Side-chain substitutions in a minibinder against a YceI family protein

The starting design is a helical minibinder of 66 residues, set against a YceI family protein from Rhodospirillales. All structures and binding effects described here are predicted by computation, and none is measured in the laboratory.

Target sequence: MKQYLAGLLLALAVAAPALAKTYSVDYSASTVAFAGTHASGPFTGKFGAWQAEIDFDPASLAPSRLKVSFDPASATTGNAMYDGTLPQADWFDVARFPAATFTSTAIAANADGSYTATGQLTIRDVTREISFPFTLSGLDKAPVKATATFPLDRLAFNLGAKSDPKAEWVGQQIQITIDLVASPNS

Starting binder sequence: SLEDLKKEMQELLKQVRDKFKADGSMSEEEKKAMVDMLMMLFLAMPEMDDPEEVKGINAMLKSLLQ

This is the structural model for those sequences.
């Protein structure tokens, strides 16, 4: 009796450590892009600088965590006028808010084999909960590829809210596209 | 006031944009160039601090509406 209880307790202690794997991102093969429309047509852009901390285990989602930090000053569309505007006070306001962040609170598996990330997105001084689907491939061998495409409401984060509060010049919905390539560290 | 002048500029910019987009005599390249200029003014307007500059721009925009 006592020997089986001691053996059981040791087995539970061995199983207690967090099992989420850490990942290293291949930033040269990865992008965080945004797209939308404005009065003269569509635009696309990307963040030139961002960092992700990825603790993810598809067999044990509860301890899995995603933390991403974006440098808003690195946002570029290839249009000098827009790229000069994005860091300004009515937009990203990089002088006051030099980072945008996403921190996951939950990762869930969906019935179709995709996943849903839920977490807190902070842009400027606004934090909002968002959820988005993402897909993975290559989980059984490196590298793992993650893709997600989802909309954000720019006005919910006060982006251009003084100059374009009704989205009459720049579309309100901004499509985010994430293409991430990462490898497990162990 | 400067705020009133900027509100007027916002409305004029929208009206001129809509006029150029509807102009059947302009090529798509010409429409894009004109709307890009209006976008530049629109994006610059929050940082304008000279009422005489805003008045001058508003007069120019009114002349484009005829």
């Amino acid at each position: 009796m006592k020997q089986y209880l001691a053996g059981l307790l040791l087995a539970l202690a061995v199983a207690a450590p967090a099992l989420a794997k850490t990942y290293s991102v291949d930033y040269s093969a990865s992008t965080v892009a945004f797209a939308g429309t404005h009065a003269s047509g569509p635009f696309t852009g990307k963040f030139g600088a961002w960092q992700a901390e990825i603790d993810f285990d598809p067999a044990s989602l509860a301890p899995s965590r995603l933390k991403v930090s974006f440098d808003p000053a690195s946002a570029t569309t290839g249009n000098a006028m827009y790229d000069g505007t994005l860091p300004q006070a009515d937009w990203f306001d990089v002088a006051r808010f030099p980072a945008a962040t996403f921190t996951s609170t939950a990762i869930a598996a969906n019935a179709d084999g995709s996943y849903t990330a839920t977490g807190q997105l902070t842009i400027r001084d606004v934090t909002r909960e968002i959820s988005f689907p993402f897909t993975l491939s290559g989980l059984d061998k490196a590298p793992v590829k993650a893709t997600a495409t989802f909309p954000l409401d720019r006005l919910a984060f006060n982006l251009g809210a003084k100059s374009d509060p009704k989205a009459e010049w720049v579309g309100q919905q901004i499509q985010i596209t994430i293409d991430l390539v990462a490898s497990p560290n162990s | 006031s400067l705020e009133d002048l900027k509100k007027e500029m916002q409305e004029l910019l929208k009206q001129v944009r809509d006029k150029f987009k509807a102009d059947g005599s302009m090529s798509e390249e010409e429409k894009k160039a004109m709307v890009d200029m209006l976008m530049m003014l629109f994006l610059a307007m929050p940082e304008m601090d000279d009422p005489e500059e805003v008045k001058g721009i508003n007069a120019m925009l009114k002349s484009l509406l005829q």

Two binder helices face a site made mostly of loops. On helix 1, L13 and R17 lie against target W169, K14 forms a salt bridge with target E168, and Q10, R17 and K21 hydrogen-bond to the target backbone at S163, E168 and A39, respectively.

Helix 2 supplies most of the nonpolar surface. Its L38, M39 and F42 gather around target W169, while L43 meets target M81, Y82, T85 and W91. Binder V35 rests on target A39 and S40, binder D36 hydrogen-bonds to that serine, and binder M40 covers target M81. Each variant is made from the best design so far, called the baseline, and compared with it. All substitutions are in the binder.

1. F42N makes the modelled interaction far stronger. The phenylalanine on helix 2 lies against target S163, D164 and W169; asparagine keeps the W169 contact and hydrogen-bonds to the S163 backbone. Binder P46 also reaches target K162, while binder L43 leaves target Y82. A smaller side chain probably lets the helix settle more comfortably against this loop. F42N joins the baseline.

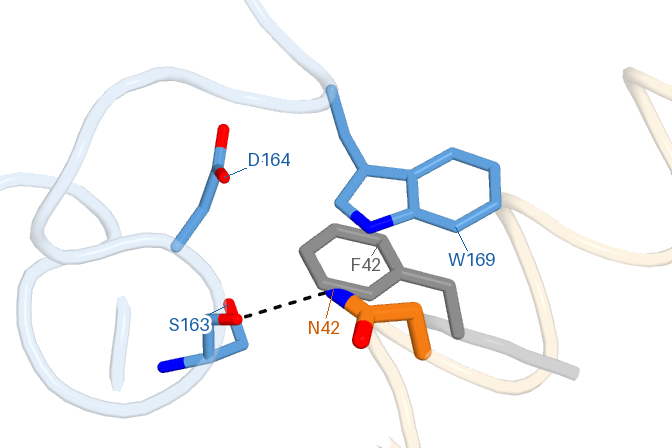
F42N beside target S163, D164 and W169, with the old side chain in gray, the new one in orange and target residues in blue. Here and below, any dashes link polar atoms that lie close in one sampled model; the text counts only contacts that most of the models share.

2. V35D+M40K ranks far worse and is set aside. In the baseline, these helix 2 positions cover target A39 and S40, and target M81 and Y82, respectively. The variant cannot be placed reliably on the target, so its contacts are unknown. Burying charged groups on these uncharged surfaces is a likely cost, but either substitution could be responsible.

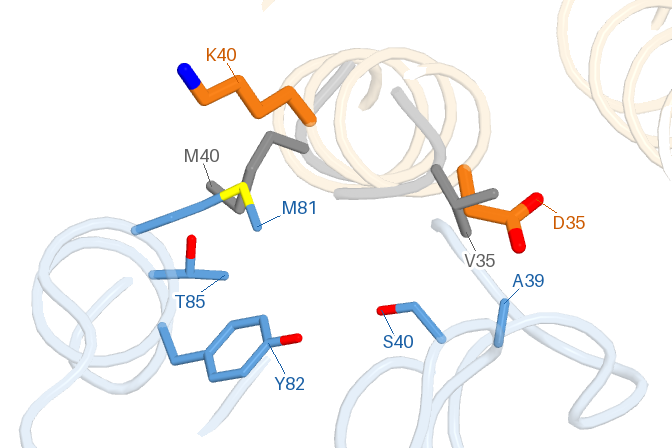
V35D+M40K with target A39, S40, M81, Y82 and T85.

3. With K14V+F20V, the design ranks better. Valine at position 14 on helix 1 still touches target E168 and W169 but gives up the lysine's salt bridge to E168, which now pairs with binder R17. Position 20 has no consistent target contact before or after. The arginine may be the better partner for the glutamate, although an effect of F20V within the binder cannot be excluded. Both substitutions are carried forward.

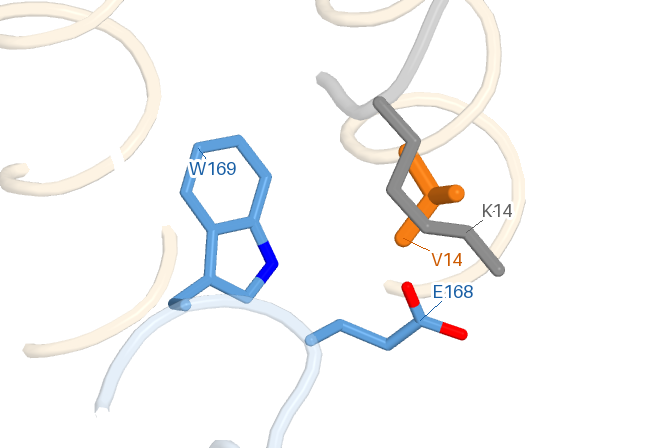
K14V beside target E168 and W169.

4. L43F strengthens the predicted interaction. The leucine on helix 2 contacts target T85 and W91, and phenylalanine keeps both while extending to target V170. The larger ring plausibly fills this mostly nonpolar patch more completely. The baseline now carries K14V+F20V+F42N+L43F.

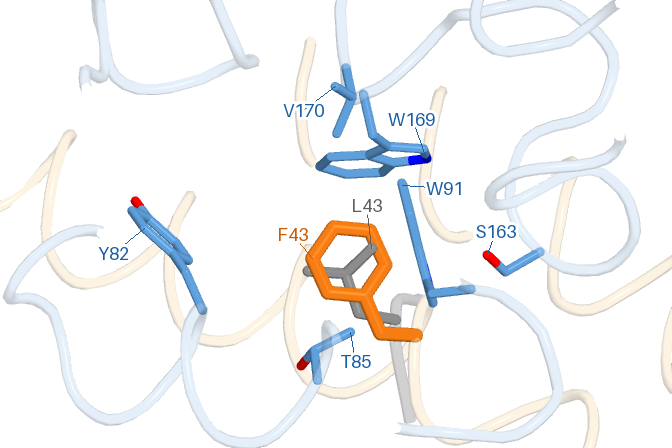
L43F among target residues including T85, W91 and V170.

5. K21R leaves the ranking about the same, and the baseline keeps its lysine. Either side chain reaches from helix 1 to hydrogen-bond with the backbone of target A39. Both are long, positively charged donors, so the exchange appears to offer the target nothing new.

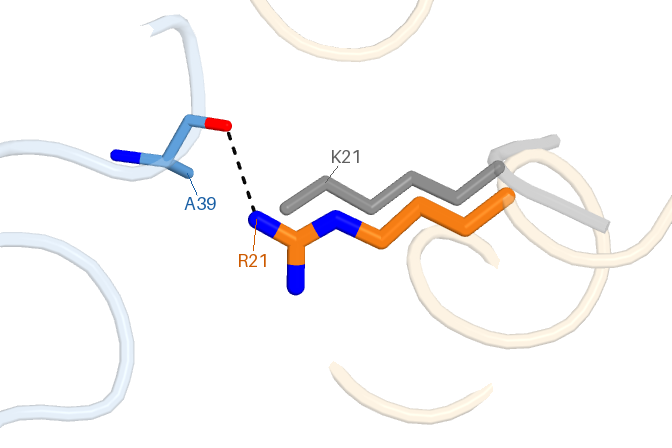
K21R near target A39.

6. N42W makes the modelled interaction far weaker and is not kept. Tryptophan retains the hydrogen bond to the backbone of target S163 and the contact with target W169, and binder F43 gains contacts with target S163 and D164. On helix 1, however, Q10 loses its bond to target S163, and V14 leaves target E168 and W169. The bulky ring seems to fit only by disturbing the neighbouring helix.

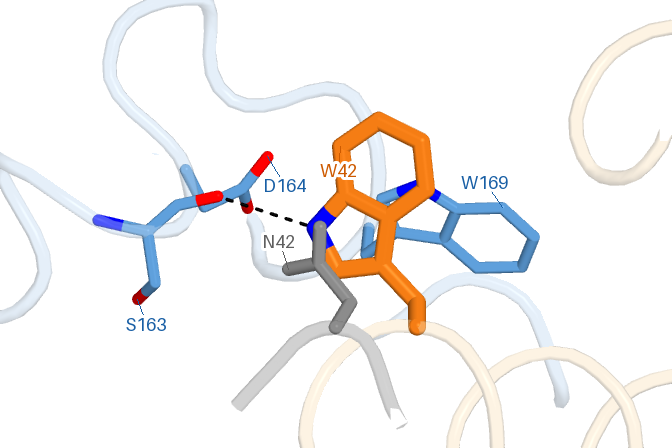
N42W with target S163, D164 and W169.

7. Q10V+L13F ranks worse, so the baseline stands. On helix 1, Q10 hydrogen-bonds to the backbone of target K162 and S163, whereas valine can only rest against target S163 and P165. Position 13 merely grazes target W169 with either side chain. Binder M45 gains a contact with target S163, but binder V14 parts from target W169 and binder K21 from target A39. Losing the glutamine's polar contacts is a plausible cause, though L13F may share the responsibility.

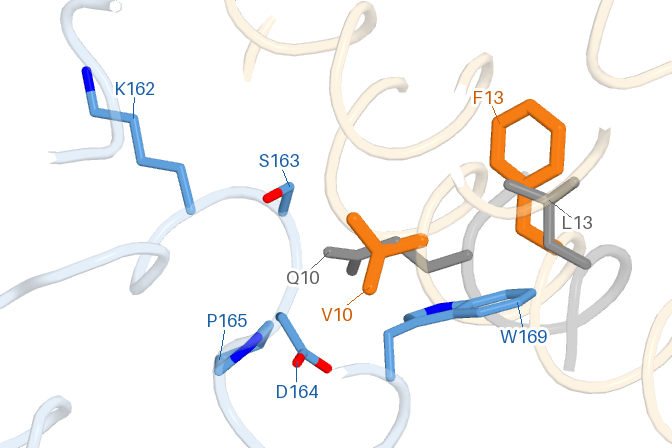
Q10V+L13F with target K162, S163, P165 and W169.

8. After K21V, the predicted interaction is essentially unchanged. Valine cannot make the lysine's hydrogen bond to the backbone of target A39 and finds no lasting contact of its own. That bond apparently contributes little, perhaps because water can satisfy the same groups. The substitution is not adopted.

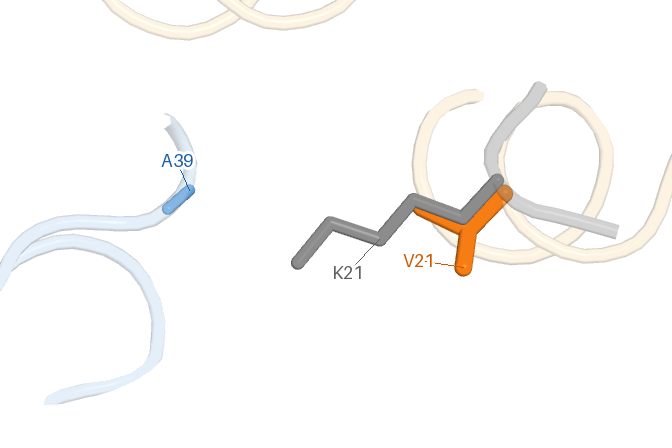
K21V near target A39.

9. L38V+N42Y ranks far worse and is dropped. Both helix 2 positions keep their partners: valine touches target W169, and tyrosine contacts target S163 and W169 with the backbone hydrogen bond intact. The losses lie elsewhere, as binder V14 leaves target E168 and binder P46 leaves target K162 and S163. Crowding by an aromatic ring at position 42 would agree with variants 1 and 6, although the shorter side chain at 38 may add to the cost.

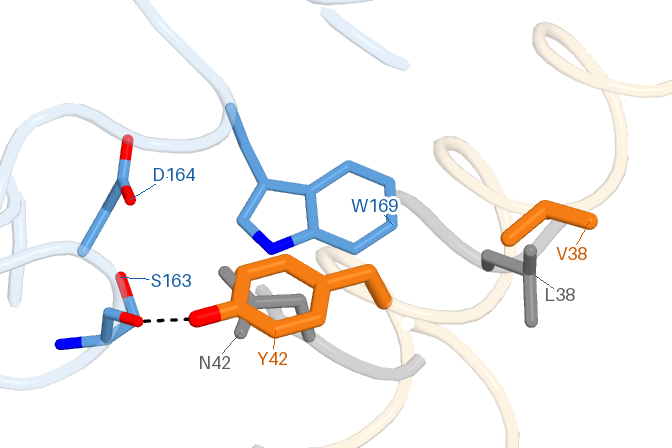
L38V+N42Y beside target S163, D164 and W169.

10. V35A+L38F weakens the modelled interaction, and neither substitution is retained. Binder V35 sits against target A39 and S40, while alanine only brushes them and target W169. Phenylalanine at 38 keeps the leucine's contact with that tryptophan, and binder K21 loses its bond to target A39. Thinner packing at position 35 is a reasonable explanation, but the pair does not isolate it.

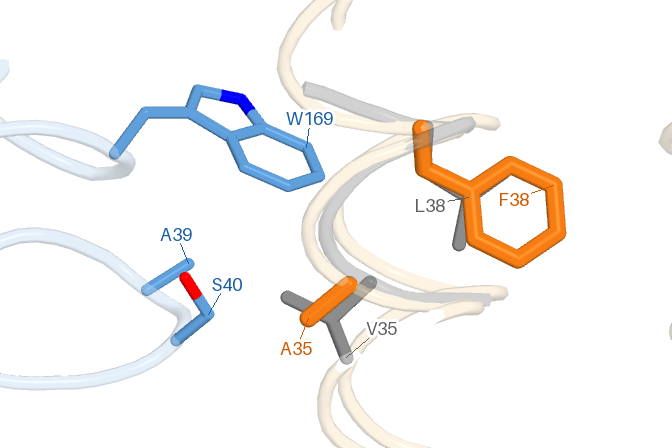
V35A+L38F with target A39, S40 and W169.

11. For M39Y+F43L, the ranking is far worse. Binder M39, in the middle of the helix 2 face, contacts target H38, Y82 and W169; tyrosine keeps these and adds target M81 and V170. Leucine at 43 holds target T85 but loses target W91 and V170. Reversing the gain of variant 4 probably explains part of the drop, and the rigid, hydroxyl-bearing tyrosine may fit poorly despite its wider reach. The baseline is kept.

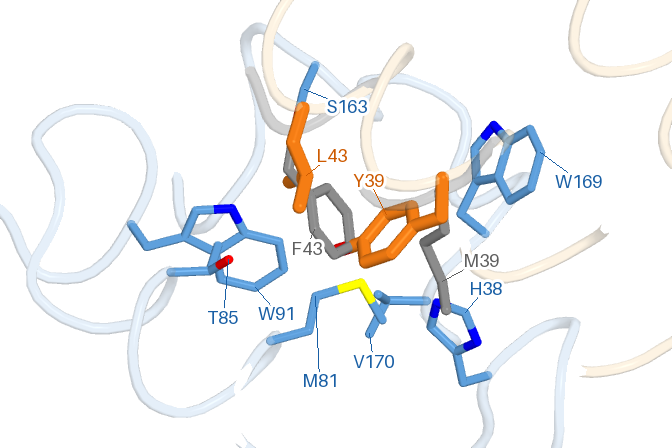
M39Y+F43L among target H38, M81, T85, W91, W169 and V170.

12. K21A ranks about level with the baseline and is not carried forward. The hydrogen bond to the backbone of target A39 disappears, and alanine makes no regular target contact. Together with the arginine and valine variants, this suggests that neither charge nor length matters much at position 21.

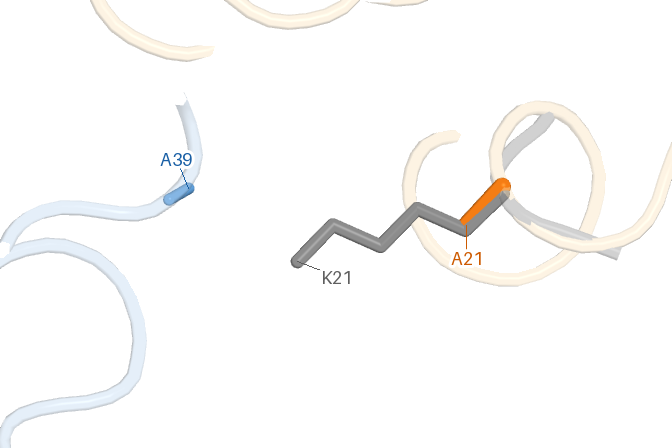
K21A near target A39.

13. With V35F+M40W, the computed interaction gets far weaker. The new rings on helix 2 meet the same partners as before, target A39 and S40 for position 35 and target M81 for position 40. Binder M39 gains target A39 and binder F43 gains target Y82, while binder K21 loses its apparently dispensable hydrogen bond. These contacts do not explain so large a drop, though excess bulk is a possibility. Both substitutions are discarded.

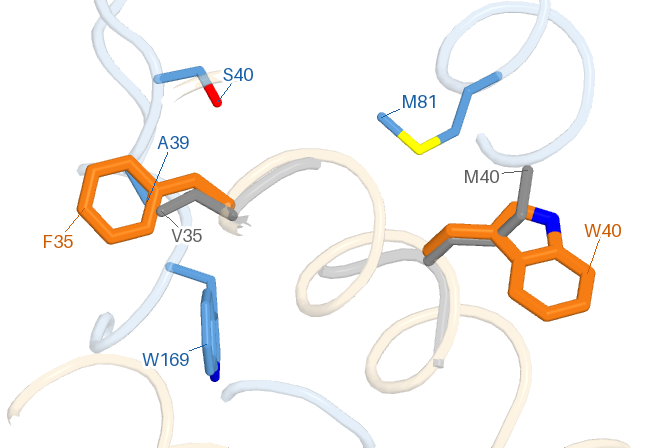
V35F+M40W with target A39, S40, M81 and W169.

14. M39F ranks worse, so methionine stays. The ring keeps target H38 and W169 but exchanges target Y82 for T85 and V170. Nearby, binder F43 trades target V170 for Q88, binder K32 hydrogen-bonds to target S40, and binder R17 gains target A39 while losing its salt bridge to target E168. The spread of these changes suggests that flexible methionine fits a space that a rigid ring can occupy only by shifting its neighbours.

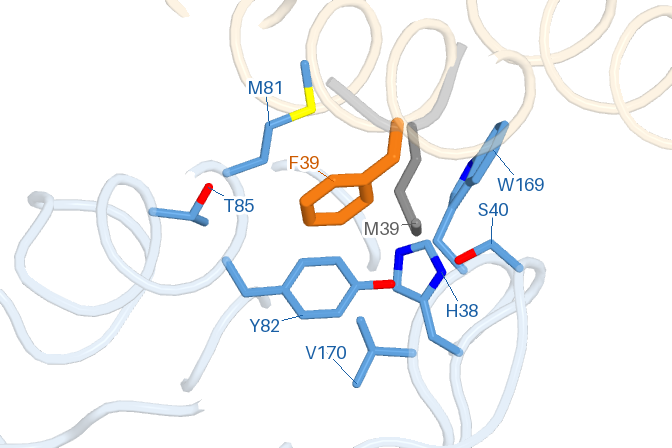
M39F among target H38, Y82, T85, W169 and V170.

15. L38Y has no appreciable effect on the modelled interaction. Tyrosine lies against target W169 just as leucine does, and the baseline keeps the leucine. This position seems to have room for a ring, which makes V35A the more likely source of the loss in variant 10.

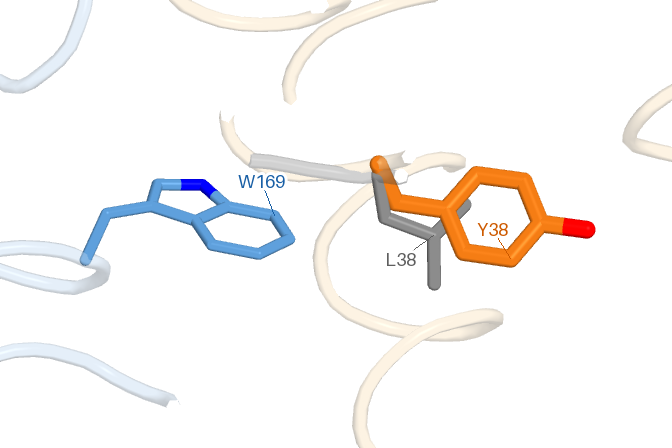
L38Y beside target W169.

16. V35L+M45V ranks much the same as the baseline and does not replace it. Leucine preserves the contacts of binder V35 with target A39 and S40. Farther along helix 2, M45 only skims target K162 and S163, and valine has no persistent contact there. Binder Q10 and K21 lose their bonds to the target backbone at S163 and A39, respectively, without evident net cost. A somewhat larger aliphatic group thus appears acceptable at position 35.

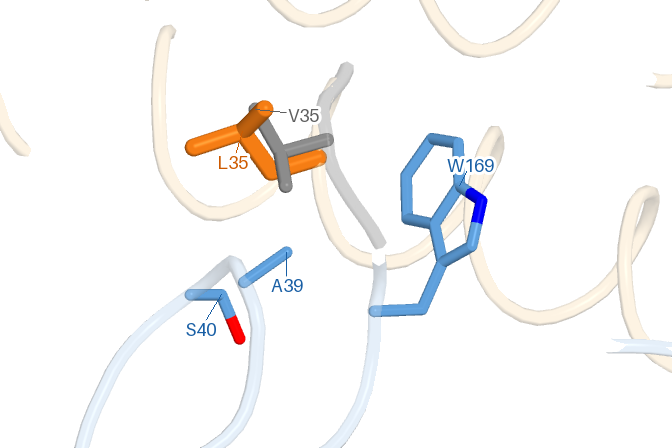
V35L with target A39, S40 and W169.

17. N42L leaves the predicted interaction about as strong as before. Leucine touches target S163 and W169 but lacks the asparagine's hydrogen bond, and target E168 loses its contact with binder V14 and its salt bridge with binder R17. Since a nonpolar residue of similar size serves about equally well, the gain in variant 1 probably owes more to removing the ring than to adding a hydrogen bond. Asparagine remains in the baseline.

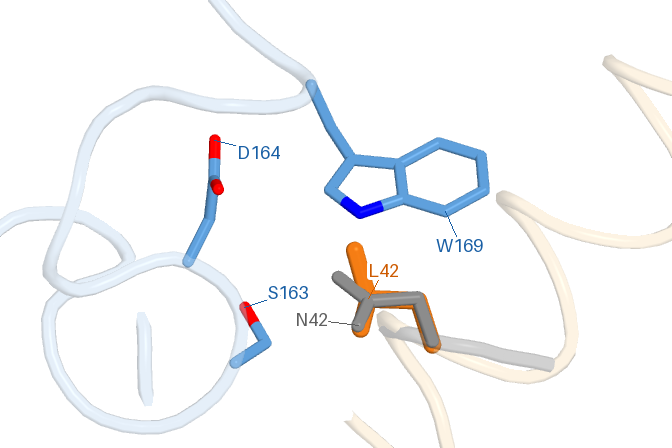
N42L beside target S163, D164 and W169.

18. R17Y+M45D ranks far worse and is rejected. From helix 1, arginine holds target E168 by a salt bridge and a backbone hydrogen bond while lying against target W169; tyrosine offers only packing against target A39 and W169. Aspartate at 45 makes no stable target contact. Binder Q10 loses its bond to target S163 and binder V14 leaves target E168 and W169, although binder M39 and F43 gain target A39 and Y82, respectively. Helix 1 may have lost an anchor, but the new negative charge at 45 could also contribute.

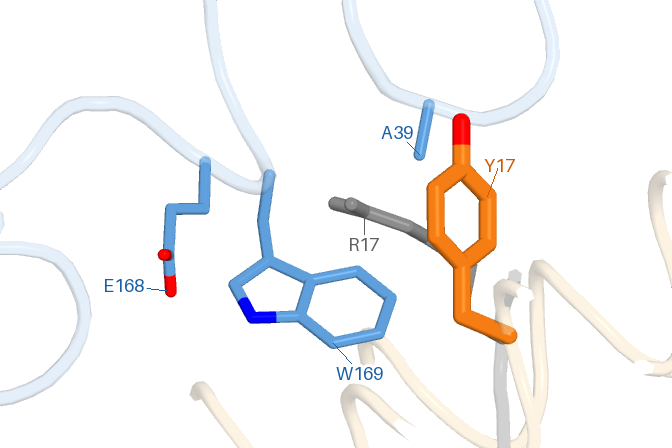
R17Y with target A39, E168 and W169.

The best design overall is variant 4, which carries K14V+F20V+F42N+L43F. It ranks far better than the start, and its interface is predicted with confidence.

Final binder sequence: SLEDLKKEMQELLVQVRDKVKADGSMSEEEKKAMVDMLMMLNFAMPEMDDPEEVKGINAMLKSLLQ

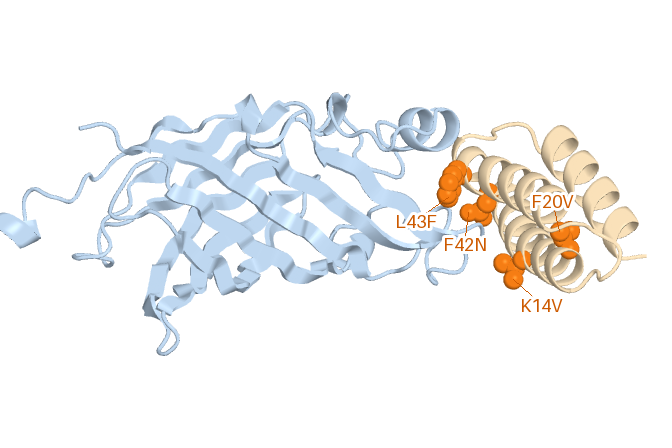
The whole final complex, with the target in pale blue, the binder in pale orange and side chains that differ from the start as orange spheres.

The predictions favor a binder that surrounds target W169 with side chains of moderate size and offers polar groups to the adjoining loop. The clearest preferences lie on helix 2: compact asparagine or leucine at 42, flexible methionine at 39, and phenylalanine at 43 to reach target T85, W91 and V170. Paired substitutions give less certain support for valine or leucine at binder position 35 and methionine at 40. On helix 1, they likewise point to arginine at 17 facing target E168, glutamine at 10 facing the target backbone, and valines at 14 and 20 taken together.

Binder position 21 tolerates every replacement tried, and position 38 accepts leucine or tyrosine. The predictions disfavor aromatic rings at binder positions 42 and 39, as well as the charged or bulky aromatic pairs tried at 35 and 40. At this site, the fit of a side chain appears to matter more than how many target residues it touches.